The target is the Superfamily I DNA and RNA helicase and helicase subunit from Acidianus, possibly just one domain of it.

Target sequence: MNLAEVILEVGKSSPQDLAEALEGKVDEKEVAKIRLESAKFYLEQAELNMSLPAAASEDLYKAILEGMKSLKSYLGISEDLRNAIPKISDILGDWIDEAWELGLKLHYEGYISENFEESDLQFYFVKVERFIENCEIAIS

Starting minibinder sequence: SASPNDSFVMDIILLVLKMRRELLSAGGGERRRTVEEYKARIYRVINSFAAGANPEQLAFVAELREMVRRLFQ

A model of the two together, with the target as the first chain:
């Protein structure tokens, strides 16, 4: 598939799937920009799903994952994501560890266990939004 | 690292993704306005690239215009 044909896939594929398809084919800093846009997509989706706290929790978790993958691509770290987190944190600081732990909480406590209310999600949304903003600054 | 064609296509890809994100919350007429605004932005990027393009690049631009046309169909 040439890059012009990718335009049609962008209209259909998830931003996550598009980023996966482009890895190894274009510069990693460009993949990082697509991953960041994917993160923003999930963040917006979480905001729209606040009345369904479990769904919003999973959306916020996915936003954090895509933000971490954006940073990983930008920094050229080849390890899988879990093993990359300490390296990203060493470069960028403890806000990486904080966001990772929040992501795990959103997934397990929020999504799997369904323990959050909408007010909790509004609180966590602000924290995830701040994390995504920091990712955007870091890859600028 | 990317060729000029790669960078130019990536700009368009990012515009399409931003449009899709904005459409998550857009209703009725707002959706149409958003699509038209992003379509215009995409064609401006294409036209800017085409203005300085050599013949080989213009052939690529023609292919790209067709893909964009199909996207908005």
């Amino acid at each position: 598939m040439n890059l012009a044909e990718v335009i049609l896939e962008v209209g259909k594929s998830s931003p996550q799937d598009l980023a996966e398809a482009l890895e190894g084919k274009v510069d990693e800093k460009e993949v990082a920009k697509i991953r960041l846009e994917s993160a923003k997509f999930y963040l917006e989706q979480a905001e729209l799903n606040m009345s369904l706290p479990a769904a919003a929790s999973e959306d916020l978790y996915k936003a954090i994952l895509e933000g971490m993958k954006s940073l990983k691509s930008y920094l050229g770290i080849s390890e899988d994501l879990r093993n990359a987190i300490p390296k990203i944190s060493d470069i960028l600081g403890d806000w990486i560890d904080e966001a990772w732990e929040l992501g795990l909480k959103l997934h397990y406590e929020g999504y799997i266990s369904e323990n959050f209310e909408e007010s909790d999600l509004q609180f966590y949304f602000v924290k995830v939004e701040r994390f995504i903003e920091n990712c955007e600054i870091a890859i600028s | 690292s990317a060729s000029p064609n790669d960078s130019f296509v990536m700009d368009i890809i990012l515009l399409v993704l931003k449009m899709r994100r904005e459409l998550l919350s857009a209703g009725g007429g707002e959706r149409r306005r958003t699509v038209e605004e992003y379509k215009a932005r995409i064609y401006r990027v294409i036209n800017s690239f085409a203005a300085g393009a050599n013949p080989e690049q213009l052939a690529f631009v023609a292919e790209l215009r067709e893909m964009v046309r199909r996207l908005f169909q």

All structures and binding outcomes here are computed predictions, and none has been measured.

## Round 1: L14Y

Leu14, on the binder's first helix, rests against target Lys33 and Ile34. With L14Y, the binder is predicted to hold the target less firmly, so the starting design remains the reference, the best design so far.

The tyrosine keeps both neighbours and adds hydrogen bonds to target Glu30, but binder Leu17 loses target Pro15. Accommodating the ring may disturb the packing nearby.

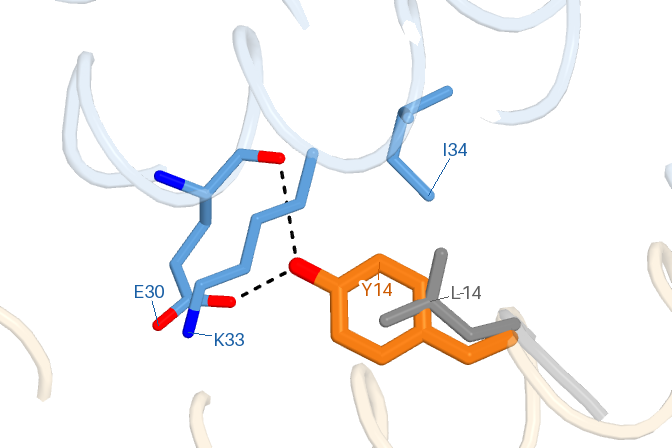
L14Y beside target Glu30, Lys33 and Ile34, with the old side chain gray, the new one orange and target residues blue. Each close-up shows one of several predicted models, with close polar atoms joined by dashes; the text follows the consensus of the predictions, so the two can differ.

## Round 2: D6S+V9I

Binder Asp6 and Val9 both lean on target Leu3. Introduced into the reference, D6S+V9I produces essentially no net change in predicted binding and is dropped.

Ile9 still meets that leucine, while Ser6 only grazes it and target Val26. The substitutions could each be neutral, or they could cancel.

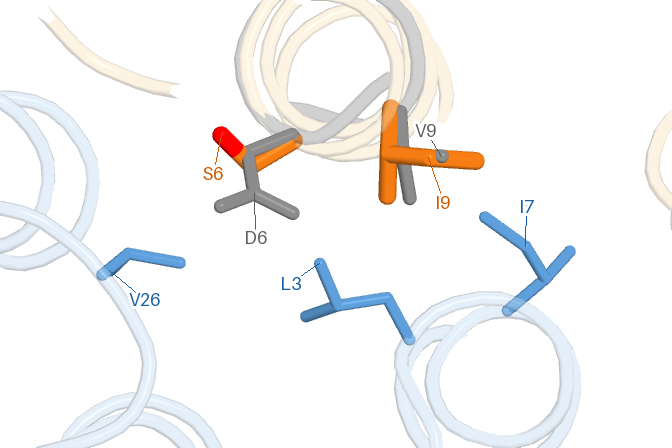
D6S+V9I with target Leu3, Ile7 and Val26.

## Round 3: S25E

Binder Ser25 hydrogen-bonds to target Glu44 and touches target Leu48. Per the model, S25E probably lowers affinity, and the reference stands.

The hydrogen bond disappears, and the new carboxylate sits close to that of Glu44, making repulsion the likely cost. Binder Leu17 also loses target Ile34.

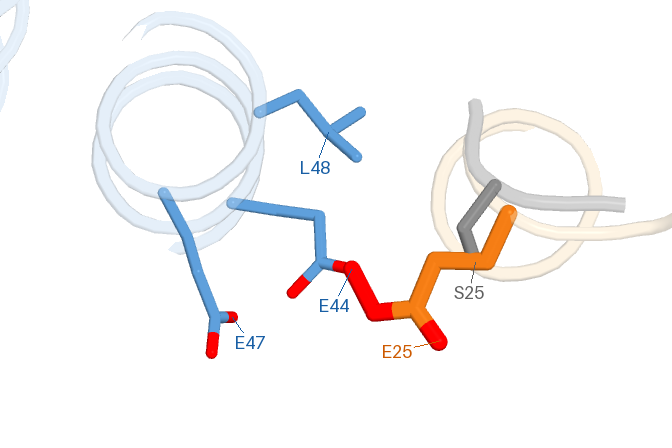
S25E with target Glu44, Glu47 and Leu48.

## Round 4: D6E

D6E adds a methylene to binder Asp6, which lies against target Leu3. With it, the binder is expected to hold the target more firmly, and this becomes the reference.

Glu6 now rests on Val26 in a target loop, while binder Phe60 picks up Leu3. The longer reach probably suits that loop, although binder Met10 and Leu17 lose target Ile34, and binder Glu63 loses its hydrogen bond to target Asn2.

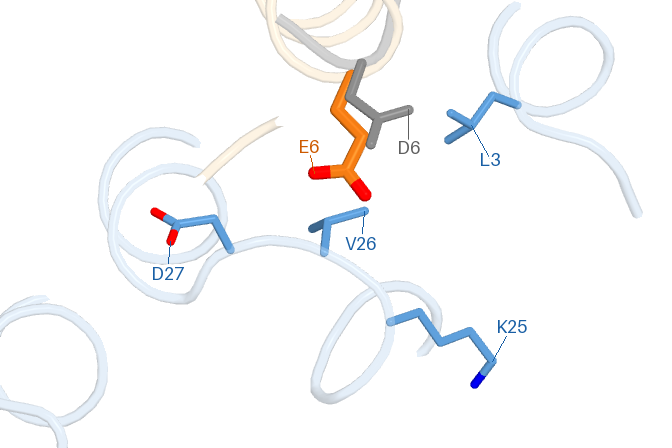
D6E with target Leu3, Lys25, Val26 and Asp27.

## Round 5: S25R+M67N

Binder Ser25 hydrogen-bonds to target Glu44, while Met67, on the binder's third helix, covers target Ala4, Glu5, Ile7 and Leu8. Introducing S25R+M67N leaves computed binding about the same, and neither is kept.

Arg25 forms salt bridges with target Glu44 and Glu47. Asn67 hydrogen-bonds to the target backbone at Ala4 and still touches Ile7 and Leu8. Better charge pairing might offset the loss of methionine's hydrophobic surface, but the two effects cannot be separated here.

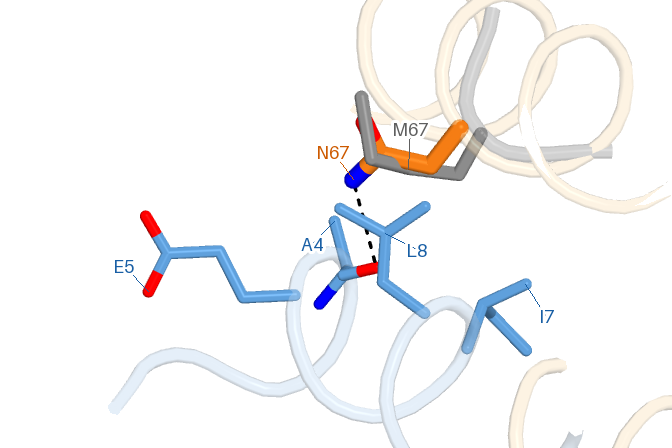
M67N with target Ala4, Glu5, Ile7 and Leu8.

## Round 6: L17F

Leu17, in the middle of the binder's first helix, sits among target Val10, Pro15, Leu18 and Glu37. The model suggests that L17F lowers affinity, so leucine stays.

The phenylalanine gains target Ile34 but gives up Pro15. Both side chains are hydrophobic, so shape is the likelier issue: a flat, rigid ring may fit less well than a branched chain.

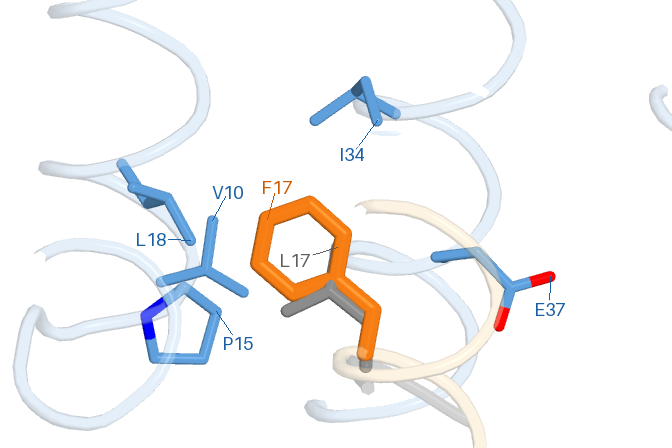
L17F among target Val10, Pro15, Leu18, Ile34 and Glu37.

## Round 7: S7Y+I13W

Binder Ser7 just brushes target Glu30, and binder Ile13 nestles against target Val6, Val10 and Ile34. With S7Y+I13W, the binder is predicted to hold the target far less firmly, and the pair is discarded.

Tyr7 hydrogen-bonds to target Asp27, while Trp13 trades all of the isoleucine's partners for target Ile7. Binder Glu6, Met10 and Met67 lose target Val26, Leu22 and Ile7, respectively. An oversized tryptophan could explain such widespread disruption, though the tyrosine may contribute.

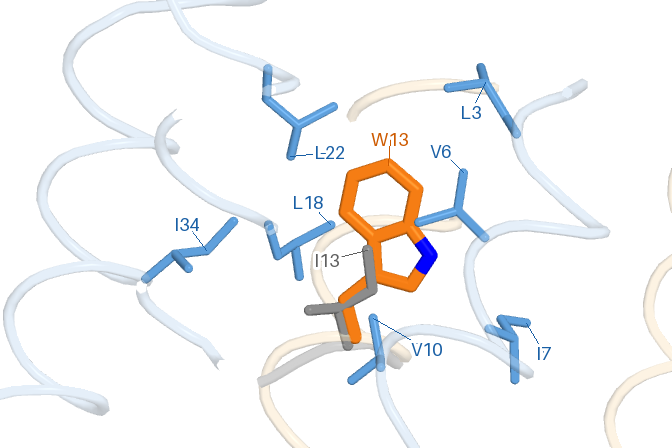
I13W among target residues including Val6, Ile7, Val10 and Ile34.

## Round 8: S1R

Ser1, in the binder's N-terminal loop, hydrogen-bonds through its backbone to target Asp27. Placed in the reference, S1R produces no appreciable change in modelled binding and is not retained.

Arginine makes the same backbone bond, which presumably depends little on the side chain.

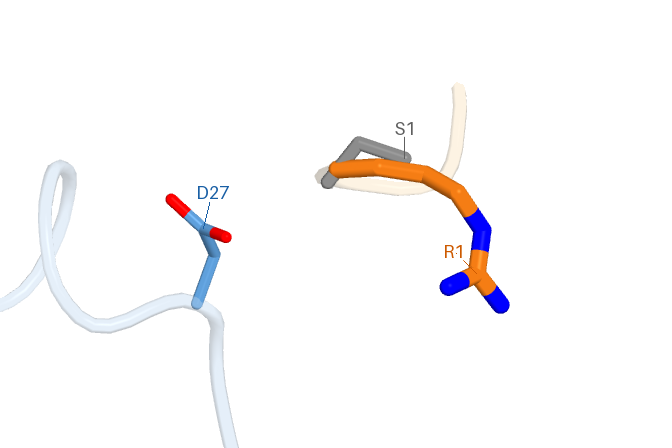
S1R beside target Asp27.

## Round 9: I12V

Ile12, on the binder's first helix, contacts target Ile7. Per the model, I12V probably does not alter affinity, so isoleucine stays.

Valine still reaches Ile7, and binder Leu17 regains target Ile34. The extra carbon of isoleucine appears dispensable.

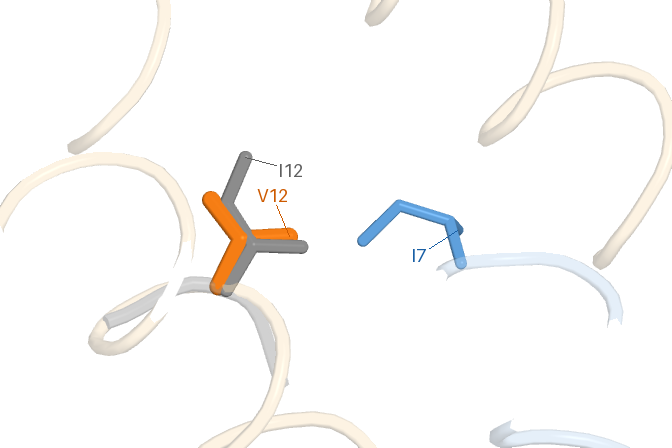
I12V beside target Ile7.

## Round 10: S1N

S1N puts an amide side chain at binder Ser1, whose backbone bonds to target Asp27. With it, the binder is expected to hold the target about as firmly, and the reference is unchanged.

Asn1 loses the bond and only skims Asp27, suggesting that this terminal contact contributes little.

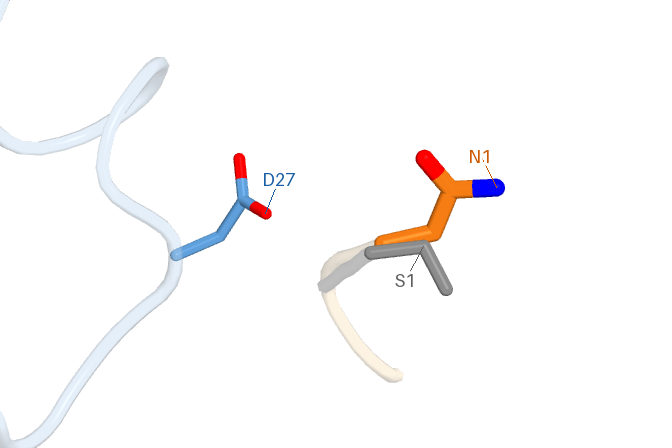
S1N beside target Asp27.

## Round 11: E6F

Binder Glu6 lies against target Val26. Introduced into the reference, E6F produces a loss in predicted binding and is set aside.

The ring touches target Leu3, Val26 and Glu30, but binder Met10 comes away from target Leu22. Bulk here may win local contacts at the expense of hydrophobic packing one helical turn along.

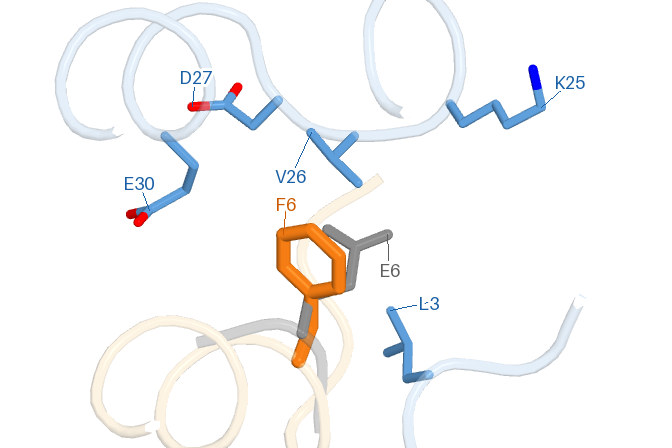
E6F with target Leu3, Lys25, Val26, Asp27 and Glu30.

## Round 12: M10H

Binder Met10 spans target Leu22 and Glu30. According to the model, M10H probably lowers affinity sharply, so methionine stays.

Histidine touches target Val26 and Glu30 but misses Leu22. A polar, rigid ring is probably a poor replacement for a flexible hydrophobic chain reaching toward that leucine.

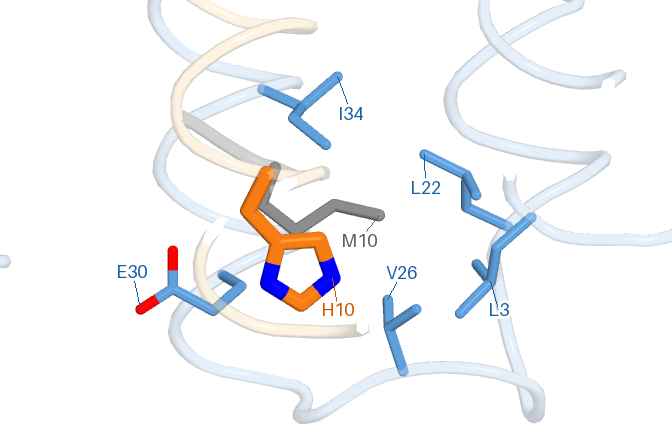
M10H among target residues including Leu22, Val26 and Glu30.

## Round 13: L24M

Leu24, near the end of the binder's first helix, contacts target Phe41 and Glu44. With L24M, the binder is predicted to hold the target more firmly, and the substitution joins D6E in the reference.

Methionine keeps both partners and extends to target Gln45 and Leu48. Its longer, unbranched chain seems to follow the target helix further without displacing other contacts.

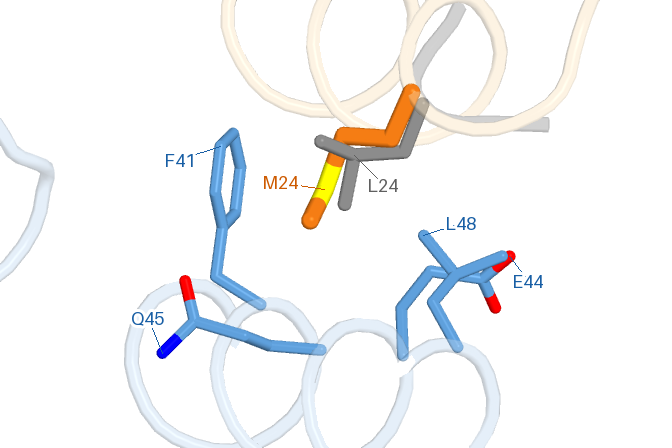
L24M with target Phe41, Glu44, Gln45 and Leu48.

## Round 14: I13V+L64V

Binder Ile13 meets target Val6, Val10 and Ile34, while Leu64, on the binder's third helix, meets target Ala4 and Ile7. Introducing I13V+L64V produces a gain in computed binding, and both are carried forward.

Val13 keeps only target Val10, and Val64 only target Ile7, but binder Val9 and Val68 now reach Ile7 too. Smaller side chains may let the two helices settle around it. Neither substitution is tested alone, so the credit belongs to the pair.

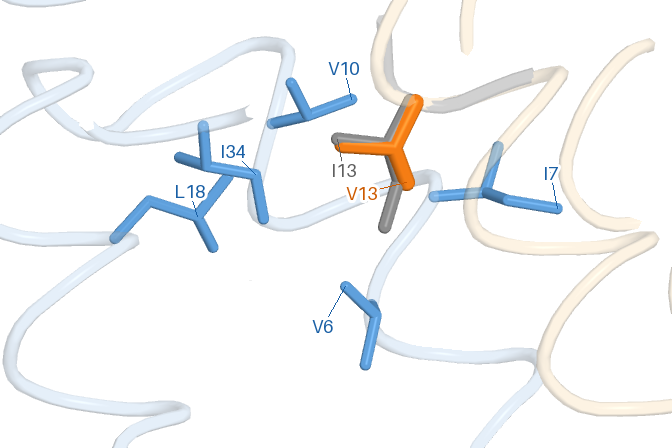
I13V with target Val6, Ile7, Val10, Leu18 and Ile34.

## Round 15: N5E+S25R

Binder Asn5 makes glancing contact with target Leu3, and binder Ser25 hydrogen-bonds to target Glu44. Per the model, N5E+S25R probably leaves affinity much as it is, and the pair is not adopted.

Binder Glu5 remains marginal, while Arg25 forms a salt bridge with Glu44. As in round 5, the pair containing arginine brings no net benefit, perhaps because desolvating and ordering that long side chain costs what the bridge earns.

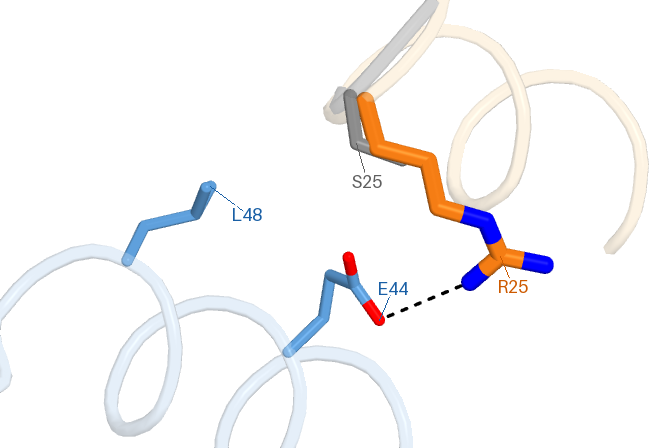
S25R with target Glu44 and Leu48.

## Round 16: S1N

S1N returns on the updated reference, where binder Ser1 still makes its backbone bond to target Asp27. With it, the modelled binder holds the target about as firmly, so serine stays.

This time the bond survives. A similar outcome with or without it again suggests that the terminus matters little.

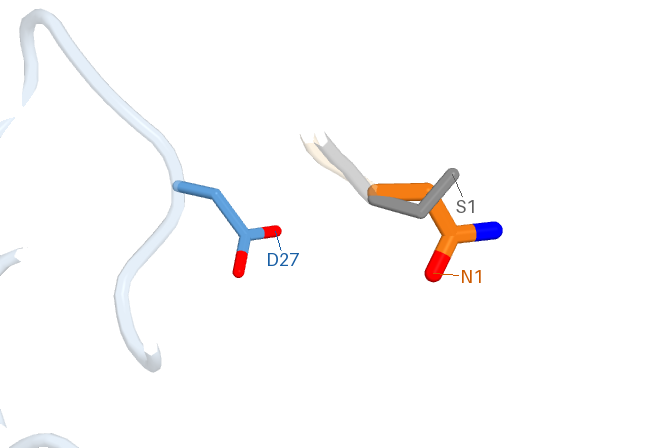
S1N next to target Asp27.

## The best design

The best design comes from round 14 and carries D6E+I13V+L24M+L64V. Its predicted binding is far better than that of the start, and its interface is modelled with confidence.

Final sequence: SASPNESFVMDIVLLVLKMRRELMSAGGGERRRTVEEYKARIYRVINSFAAGANPEQLAFVAEVREMVRRLFQ

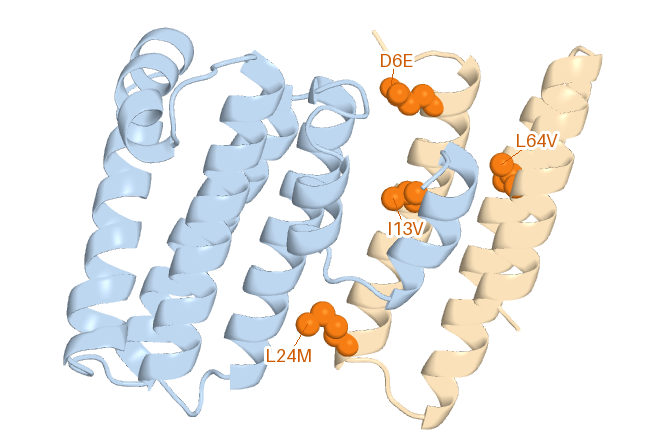
The final complex, with the target pale blue, the binder pale orange and the side chains that differ from the start as orange spheres.

## What this target wants

The predictions favor a largely aliphatic binding face of carefully limited bulk. Binder Val9, Ile12, Val64, Met67 and Val68 gather around target Ile7, while binder Val13, Val16 and Leu17 cover target Val10. Valines at binder positions 13 and 64 are favored as a pair. Where reach is needed, methionine does well: binder Met10 extends to target Leu22, and binder Met24 lies along the target helix from Phe41 to Leu48.

Polar contacts border this face. Glutamate is the best residue tried at binder position 6, where it finally touches target Val26 and hydrogen-bonds to the backbone of target Asp27. Serine suffices at binder position 25, opposite target Glu44. Binder Arg20 bonds to the target backbone at Val10 and Ser13, and binder Arg21 pairs with target Glu37, although neither arginine is varied here.

On the binder, the predictions argue against phenylalanine at 6 or 17, tyrosine at 14 and glutamate at 25, and most strongly against histidine at 10 and the S7Y+I13W pair. They favor side chains that preserve or extend the surrounding hydrophobic packing over those that add a contact at a neighbour's expense.